Student: The target is a bacterial transposase: MSKVFRVTPKRVKKTNGTVLTPEMEVTVTTQQHTTDPFYNGAKEIKEAYMRLYGFDYQKACCSKNDFEFKKLD

The starting nanobody, numbered sequentially along its chain, is: QLQLQESGPGLVKPSETLSLTCTVSGGSLSSGYSYWSWIRQPPGKGLEWIGDIDSSRTTEYNPSLENRVTISVDTSKNQFSLKLSSVTAADTAVYYCARWERKYENSPADVYRGQGTLVTVSS

In silico complex, binder last:
Amino acid sequence: MSKVFRVTPKRVKKTNGTVLTPEMEVTVTTQQHTTDPFYNGAKEIKEAYMRLYGFDYQKACCSKNDFEFKKLD
Amino acid sequence: QLQLQESGPGLVKPSETLSLTCTVSGGSLSSGYSYWSWIRQPPGKGLEWIGDIDSSRTTEYNPSLENRVTISVDTSKNQFSLKLSSVTAADTAVYYCARWERKYENSPADVYRGQGTLVTVSS
């Protein structure tokens, strides 16, 4: 189980005036050890996208299926 | 026009402290709704948020780094700084300073990053 993940968008997604692209990769640290960084409503991932890209994950209607992820620790 | 410029040593030895300064021009560290942040990108990996400091000097840090990180401000020089202690090769990255703003809870954040500075941790 891990706390550090690389999260990568699979493809371009344009929704509700937002744009997600595969170049918008983030490194996310979860609050708990997990095998799935989208646990707990993807809280840490939503915060990372806002803080790093100004991207509103919820407005974009993102879900786990929009991303690939890889554990780093 | 807002400009953010990172400065500091590009090479740091393992176990020592990484220290960077961001010089802000064309804006003020005392601006409301602004957060002044440090971000890094290790080679071949995504952007990682390190932490931020607001106009009230309240800090928030990435939980994976919080035991090693200090962010501080010097309003007289319009600068904010990063110290990351006990570094290892895993801390090699391009380091960016940034400003982000969110006027309302549900509004998109406006993010402005500097050009970045490479810091290598090596013997």

Tutor: All the structures and outcomes here are computed predictions about the binding interface, not measurements.

Student: Would the p.Val111Ser candidate outcompete the starting design, our reference, for the target?

Tutor: No, it is predicted to lose heavily. Val111, in the binder's CDR3 loop, lightly touches the target from Met50 to Gly54, around the end of a helix. With serine, the binder has no reliable placement. This patch may need valine's compact, nonpolar shape.

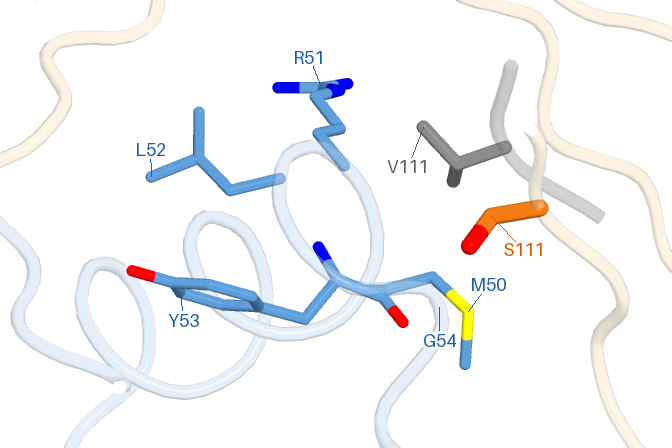
The p.Val111Ser site beside target Met50 to Gly54, with the old side chain gray, the new one orange and target residues blue. These views use one predicted model apiece and draw its polar contacts as dashes; the description keeps to bonds found in a majority of the models.

Student: What is your best estimate: does p.Val111Gln strengthen, weaken or preserve binding?

Tutor: It weakens binding, by this estimate. Valine's light contacts give way to an uncertain binding position. Glutamine is longer and ends in a polar amide, probably a poor match for target Leu52 and Tyr53.

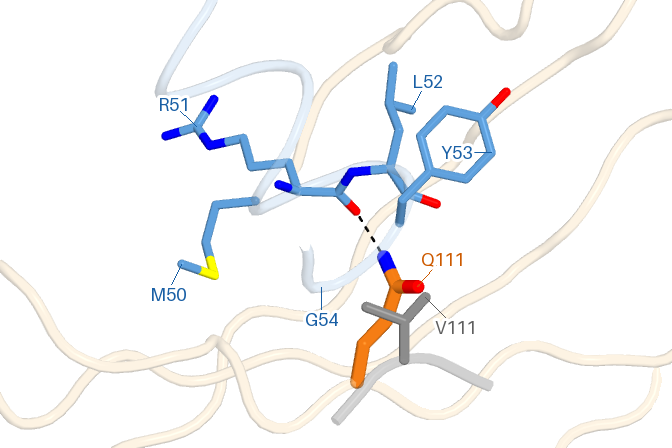
The p.Val111Gln site with target Met50 to Gly54.

Student: Consider p.Asn106Ser. Does it raise, lower or preserve binding?

Tutor: It preserves predicted binding. Asn106 in CDR3 only grazes target Asp56, and serine makes no lasting contact. Exchanging small polar residues at this fringe seems to matter little, and the reference stays as it is.

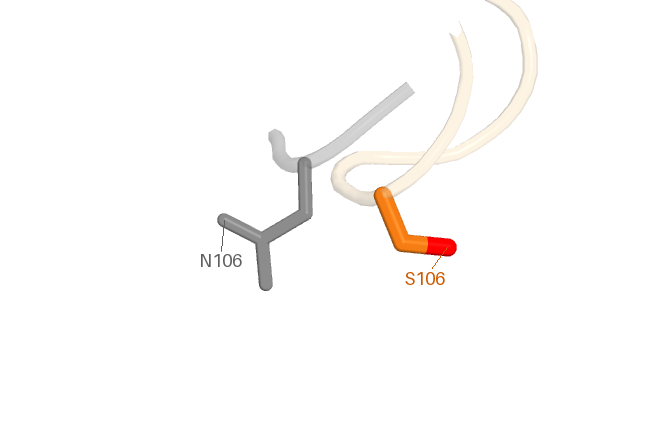
The p.Asn106Ser site, with no target residue near enough to draw.

Student: Would p.Glu60Asp with p.Ala109Gly make the binder better?

Tutor: Probably, yes; it is predicted to be better. In CDR2, Asp60 keeps glutamate's salt bridge to target Arg51 on a shorter side chain. In CDR3, Ala109 rests against target Met50, whereas Gly109 skims Tyr53 and Gly54. Binder Val111 now settles against target Leu52, while binder Arg102 loses its packing with Met50.

A shorter acid and a more pliable loop may improve the fit, but neither mutation can be credited alone. Both carry forward into the new reference.

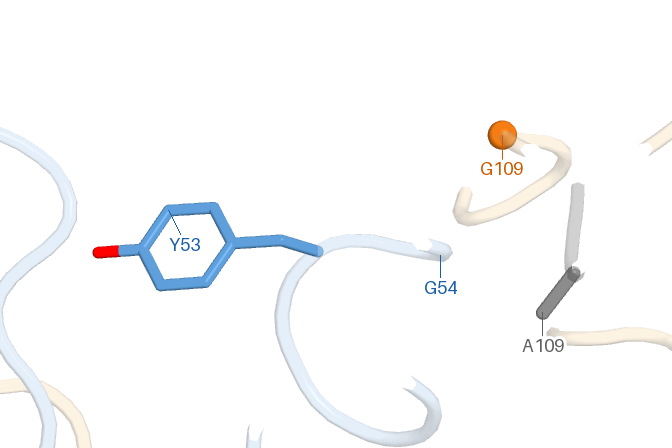
The p.Ala109Gly site with target Tyr53 and Gly54, the old binder overlaid on the new pose.

Student: Could you help me understand how p.Asp52Arg with p.Asp60Leu affects recognition of the target?

Tutor: Predicted recognition suffers badly. In the reference, both CDR2 aspartates lie by target Arg51, with Asp60 forming a salt bridge and Asp52 just touching it. The candidate has no dependable bound arrangement. Removing both acids and adding a positive charge plausibly turns attraction into repulsion.

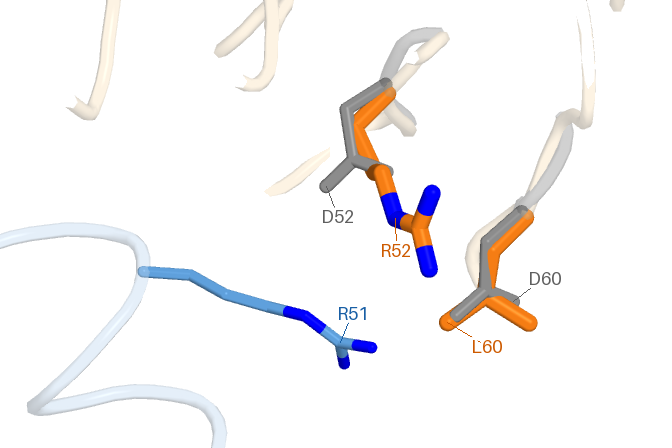
The p.Asp52Arg and p.Asp60Leu sites with target Arg51, the candidate overlaid on the earlier pose.

Student: How would you classify p.Asp52Tyr with p.Pro108Glu for affinity: enhancing, neutral or detrimental?

Tutor: Strongly detrimental, as modelled. Binder Asp52 brushes target Arg51, and Pro108 in CDR3 brushes target Met50, Gly54 and Phe55. With both replaced, the binder cannot be placed confidently. The cause could be a bulky ring replacing an acid near Arg51, the new charge in CDR3, or both.

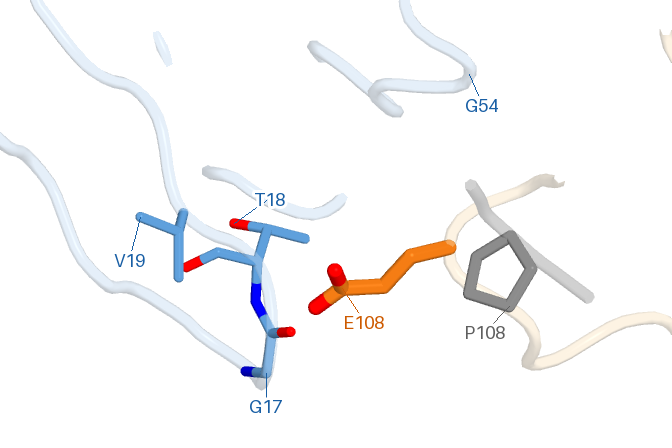
The p.Pro108Glu site with target Gly17, Thr18, Val19 and Gly54, the candidate overlaid on the earlier pose.

Student: Would p.Tyr35Leu outcompete the reference?

Tutor: No, it is expected to lose by a wide margin. Tyr35 in CDR1 has no consistent target contact, yet leucine leaves the binding position unresolved. The contacts do not explain this. Perhaps the aromatic ring supports the binder's own loops.

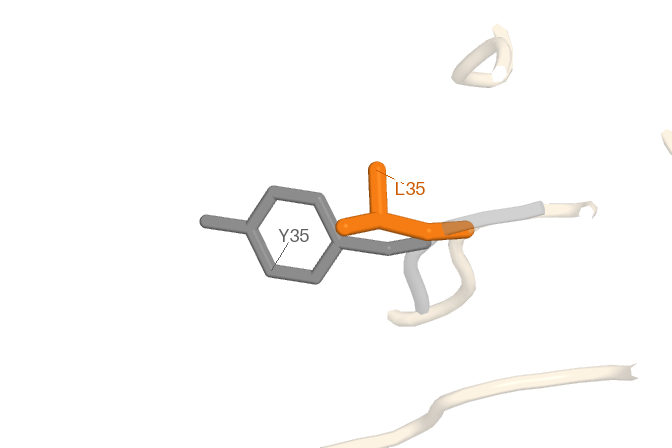
The p.Tyr35Leu site, with no target residue close enough to show.

Student: By your estimate, does p.Pro108Phe with p.Val111Met strengthen, weaken or preserve binding?

Tutor: It weakens predicted binding. Phe108 lies against target Lys46 and Met50, making firmer contact than proline. Met111, however, sits on target Gly54, whereas valine packs against Leu52 and Tyr53.

The binder shifts, bringing its Trp100 against target Glu47. Its framework loses the backbone hydrogen bonds from Gly46 to target Glu25 and from Leu47 to target Thr27, and binder Glu48 no longer packs against Thr27. The larger side chains may gain local contact at the expense of that strand pairing.

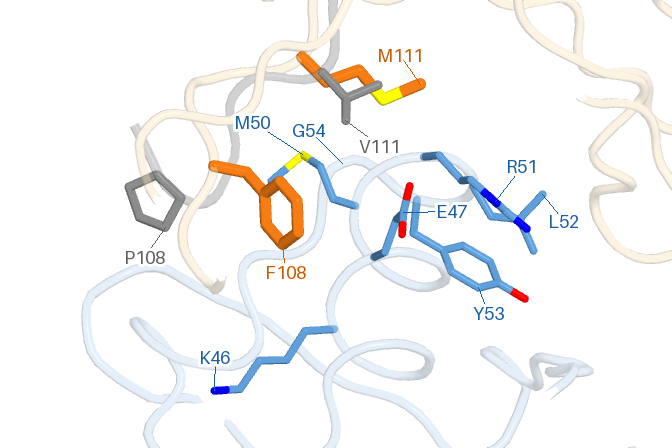
The p.Pro108Phe and p.Val111Met sites with target Lys46, Glu47 and Met50 to Gly54, the old binder overlaid on the new pose.

Student: Consider p.Pro108Arg. Does it raise, lower or preserve binding?

Tutor: It lowers computed binding. Of proline's light contacts with target Met50, Gly54 and Phe55, arginine retains only Gly54. Its long, charged side chain finds no salt bridge, so it may add bulk without any return.

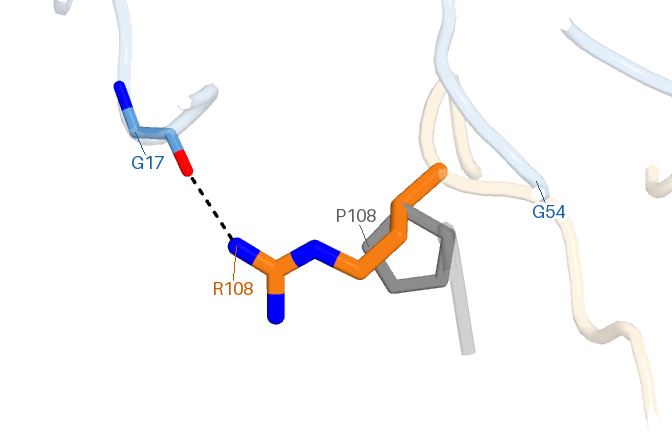
The p.Pro108Arg site with target Gly17 and Gly54.

Student: Would p.Asp60Leu with p.Pro108Ala make the binder better?

Tutor: Probably not; the prediction is far worse. Leucine cannot reproduce Asp60's salt bridge to target Arg51, alanine replaces the proline grazing target Met50, Gly54 and Phe55, and no convincing complex emerges. The lost charge is a likely contributor, although the two effects are not separated.

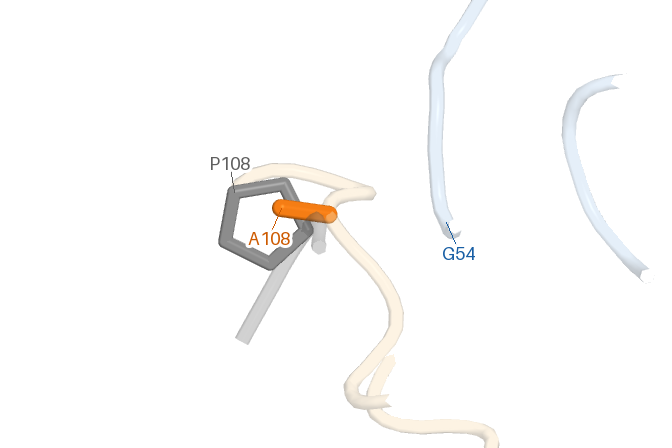
The p.Pro108Ala site with target Gly54.

Student: I wonder how p.Val111Ser affects recognition now that the reference carries Asp60 and Gly109.

Tutor: Modelled recognition again suffers severely. Valine here nestles against target Leu52 and Tyr53, while the serine candidate has no trustworthy placement. A small hydroxyl side chain presumably cannot replace that hydrophobic contact.

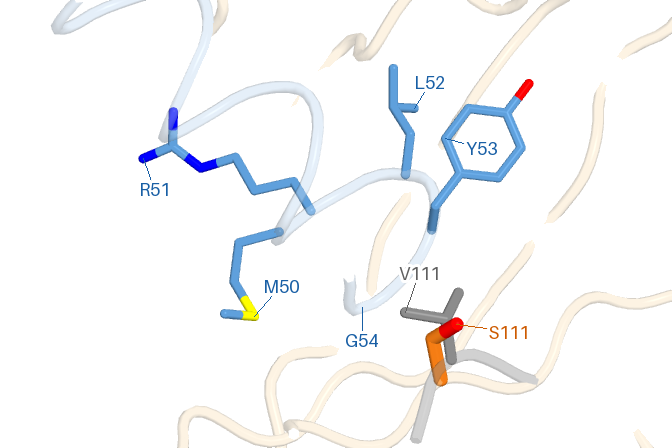
The p.Val111Ser site with target Met50 to Gly54, the candidate overlaid on the earlier pose.

Student: Classify p.Gly109Leu with p.Val111Tyr: enhancing, neutral or detrimental for affinity?

Tutor: Detrimental, by prediction. Leu109 presses against target Met50 and Gly54, where glycine only skims Tyr53 and Gly54. Tyr111 extends valine's packing to cover target Arg51 through Gly54, and hydrogen bonds to the backbone of Arg51 and Leu52. Binder Asp52 and Arg102 also gain salt bridges, to target Arg51 and Asp56 respectively.

The visible loss is binder Glu48's packing against target Thr27, so the contacts do not readily explain the result. A busier interface need not be a better one.

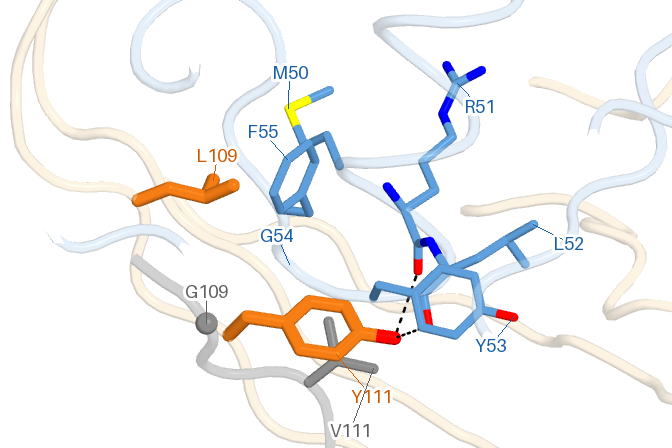
The p.Gly109Leu and p.Val111Tyr sites with target Met50 to Phe55.

Student: Would p.Asp60Gly outcompete the reference?

Tutor: No, it is predicted to lose. Asp60's salt bridge to target Arg51 disappears, and glycine offers no stable contact in its place. Because this mutation comes alone, it is more direct evidence that an acid helps at binder position 60.

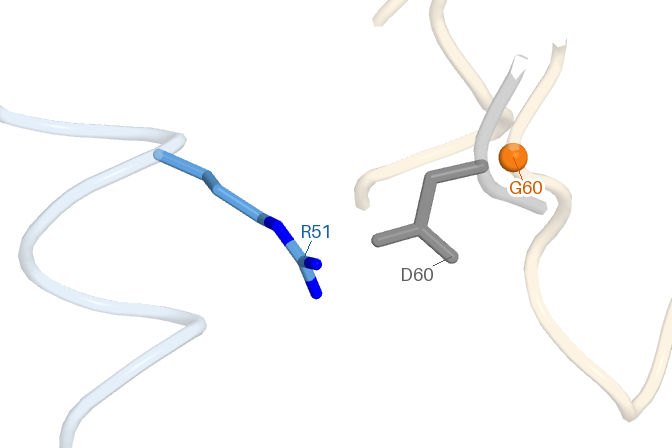
The p.Asp60Gly site with target Arg51.

Student: What is your estimate for p.Pro108Gly: does it strengthen, weaken or preserve binding?

Tutor: It strengthens predicted binding greatly. Glycine itself merely brushes target Met50 and Gly54, dropping proline's touch on Phe55. The gains lie elsewhere: binder Trp100 hydrogen bonds to the backbone of target Met50, binder Ser107 hydrogen bonds to target Asp56, and framework Lys45 meets target Leu72. In exchange, binder Glu48 stops packing against target Thr27, and binder Asn62 and Ser64 lose hydrogen bonds to target Thr29.

Proline restricts the backbone while glycine frees it, so CDR3 may settle into a more suitable shape. This candidate becomes the reference.

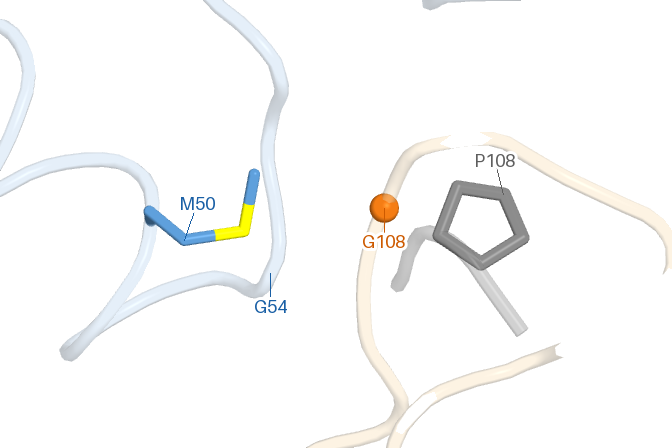
The p.Pro108Gly site with target Met50 and Gly54.

Student: Consider p.Val111Leu. Does it raise, lower or preserve binding?

Tutor: It lowers expected binding sharply. Val111 rests against target Tyr53 in this reference, but with leucine the binder's position is uncertain. Leucine is also hydrophobic, though larger and branched farther from the backbone, which suggests that shape matters here as well as polarity.

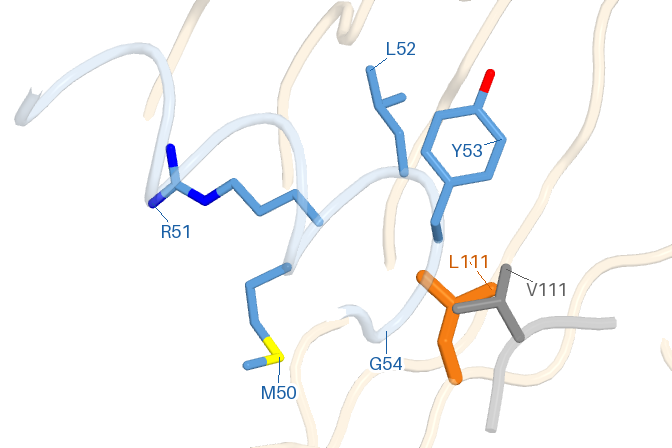
The p.Val111Leu site with target Met50 to Gly54.

Student: Would p.Val111Ser make the binder better with Gly108 in place?

Tutor: Probably not; it is computed to be much worse. Valine's contact with target Tyr53 gives way to a complex with no reliable arrangement. A more flexible loop apparently does not remove the need for that nonpolar side chain.

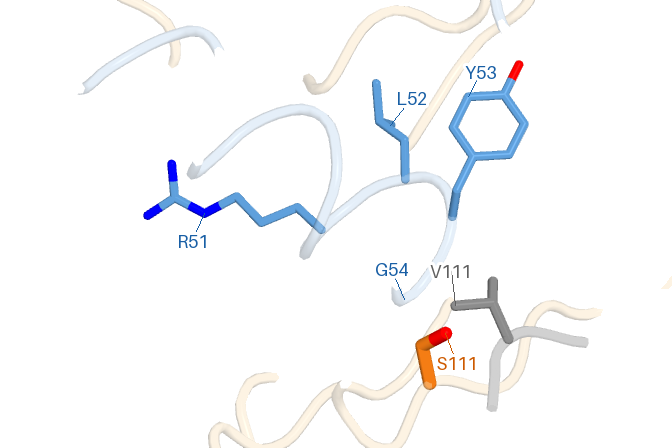
The p.Val111Ser site with target Arg51 to Gly54.

Student: Could you help me understand the effect of p.Asp60Glu with p.Val111Tyr on recognition?

Tutor: Recognition is predicted to suffer greatly. Glu60 keeps the salt bridge to target Arg51 but also lies near the like charge of target Glu47. Tyr111 spreads beyond valine's Tyr53 contact onto target Met50, Arg51 and Gly54, hydrogen bonding to the backbone of Arg51 and Leu52.

The binder moves, and its Trp100 and Arg102 meet target Glu47, the arginine forming a salt bridge. Framework Gly44 and Gly46 lose backbone hydrogen bonds to target Arg6 and Glu25, and Lys45 leaves target Leu72. Charge repulsion, tyrosine's bulk or both may be responsible.

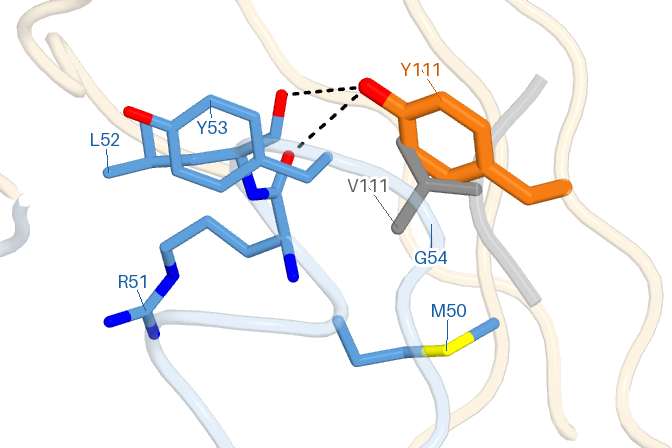
The p.Val111Tyr site with target Met50 to Gly54, the old binder overlaid on the new pose.

Student: Which design is best overall?

Tutor: The one carrying p.Glu60Asp, p.Pro108Gly and p.Ala109Gly. It is predicted to be far better than the start, with moderate confidence in its interface.

Its sequence is: QLQLQESGPGLVKPSETLSLTCTVSGGSLSSGYSYWSWIRQPPGKGLEWIGDIDSSRTTDYNPSLENRVTISVDTSKNQFSLKLSSVTAADTAVYYCARWERKYENSGGDVYRGQGTLVTVSS

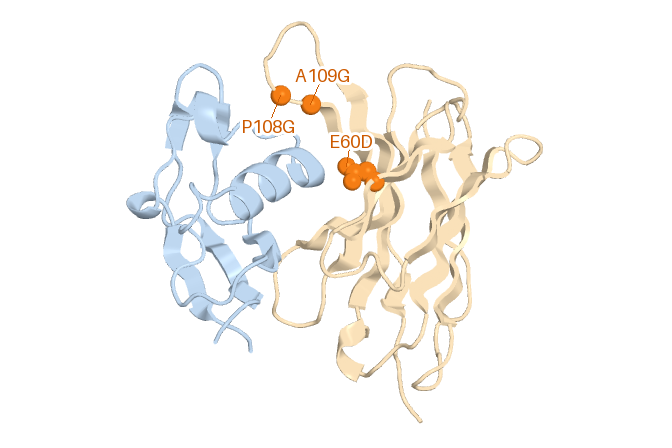
The whole final complex, with the target pale blue, the binder pale orange and side chains that differ from the start as orange spheres.

Student: What does this target want from a binder?

Tutor: The predictions favor a framework held against the target's strands, with backbone hydrogen bonds from binder Gly44 to target Arg6, and from binder Gly46 and Leu47 to target Glu25 and Thr27. The binder's hydrophobic Ile39, Leu47 and Trp49 cover target Leu52, whose backbone accepts a hydrogen bond from binder Arg113.

In CDR2, they favor acids, with Asp52 and Asp60 both pairing with target Arg51. In CDR3, they favor compact Val111 against target Tyr53 and glycine at 108, with Trp100 on target Met50 and Arg51 and Ser107 reaching target Asp56. Gly109 bonds backbone to backbone with target Gly54, though its separate benefit is unknown.

They argue against removing the acid at 60, putting polar or larger residues at 111, placing arginine at 108, or swapping binder Tyr35 for leucine. Extra CDR3 bulk also looks unfavorable, even when it adds contacts, and those candidates all give up some of the framework's hold on the target's strands.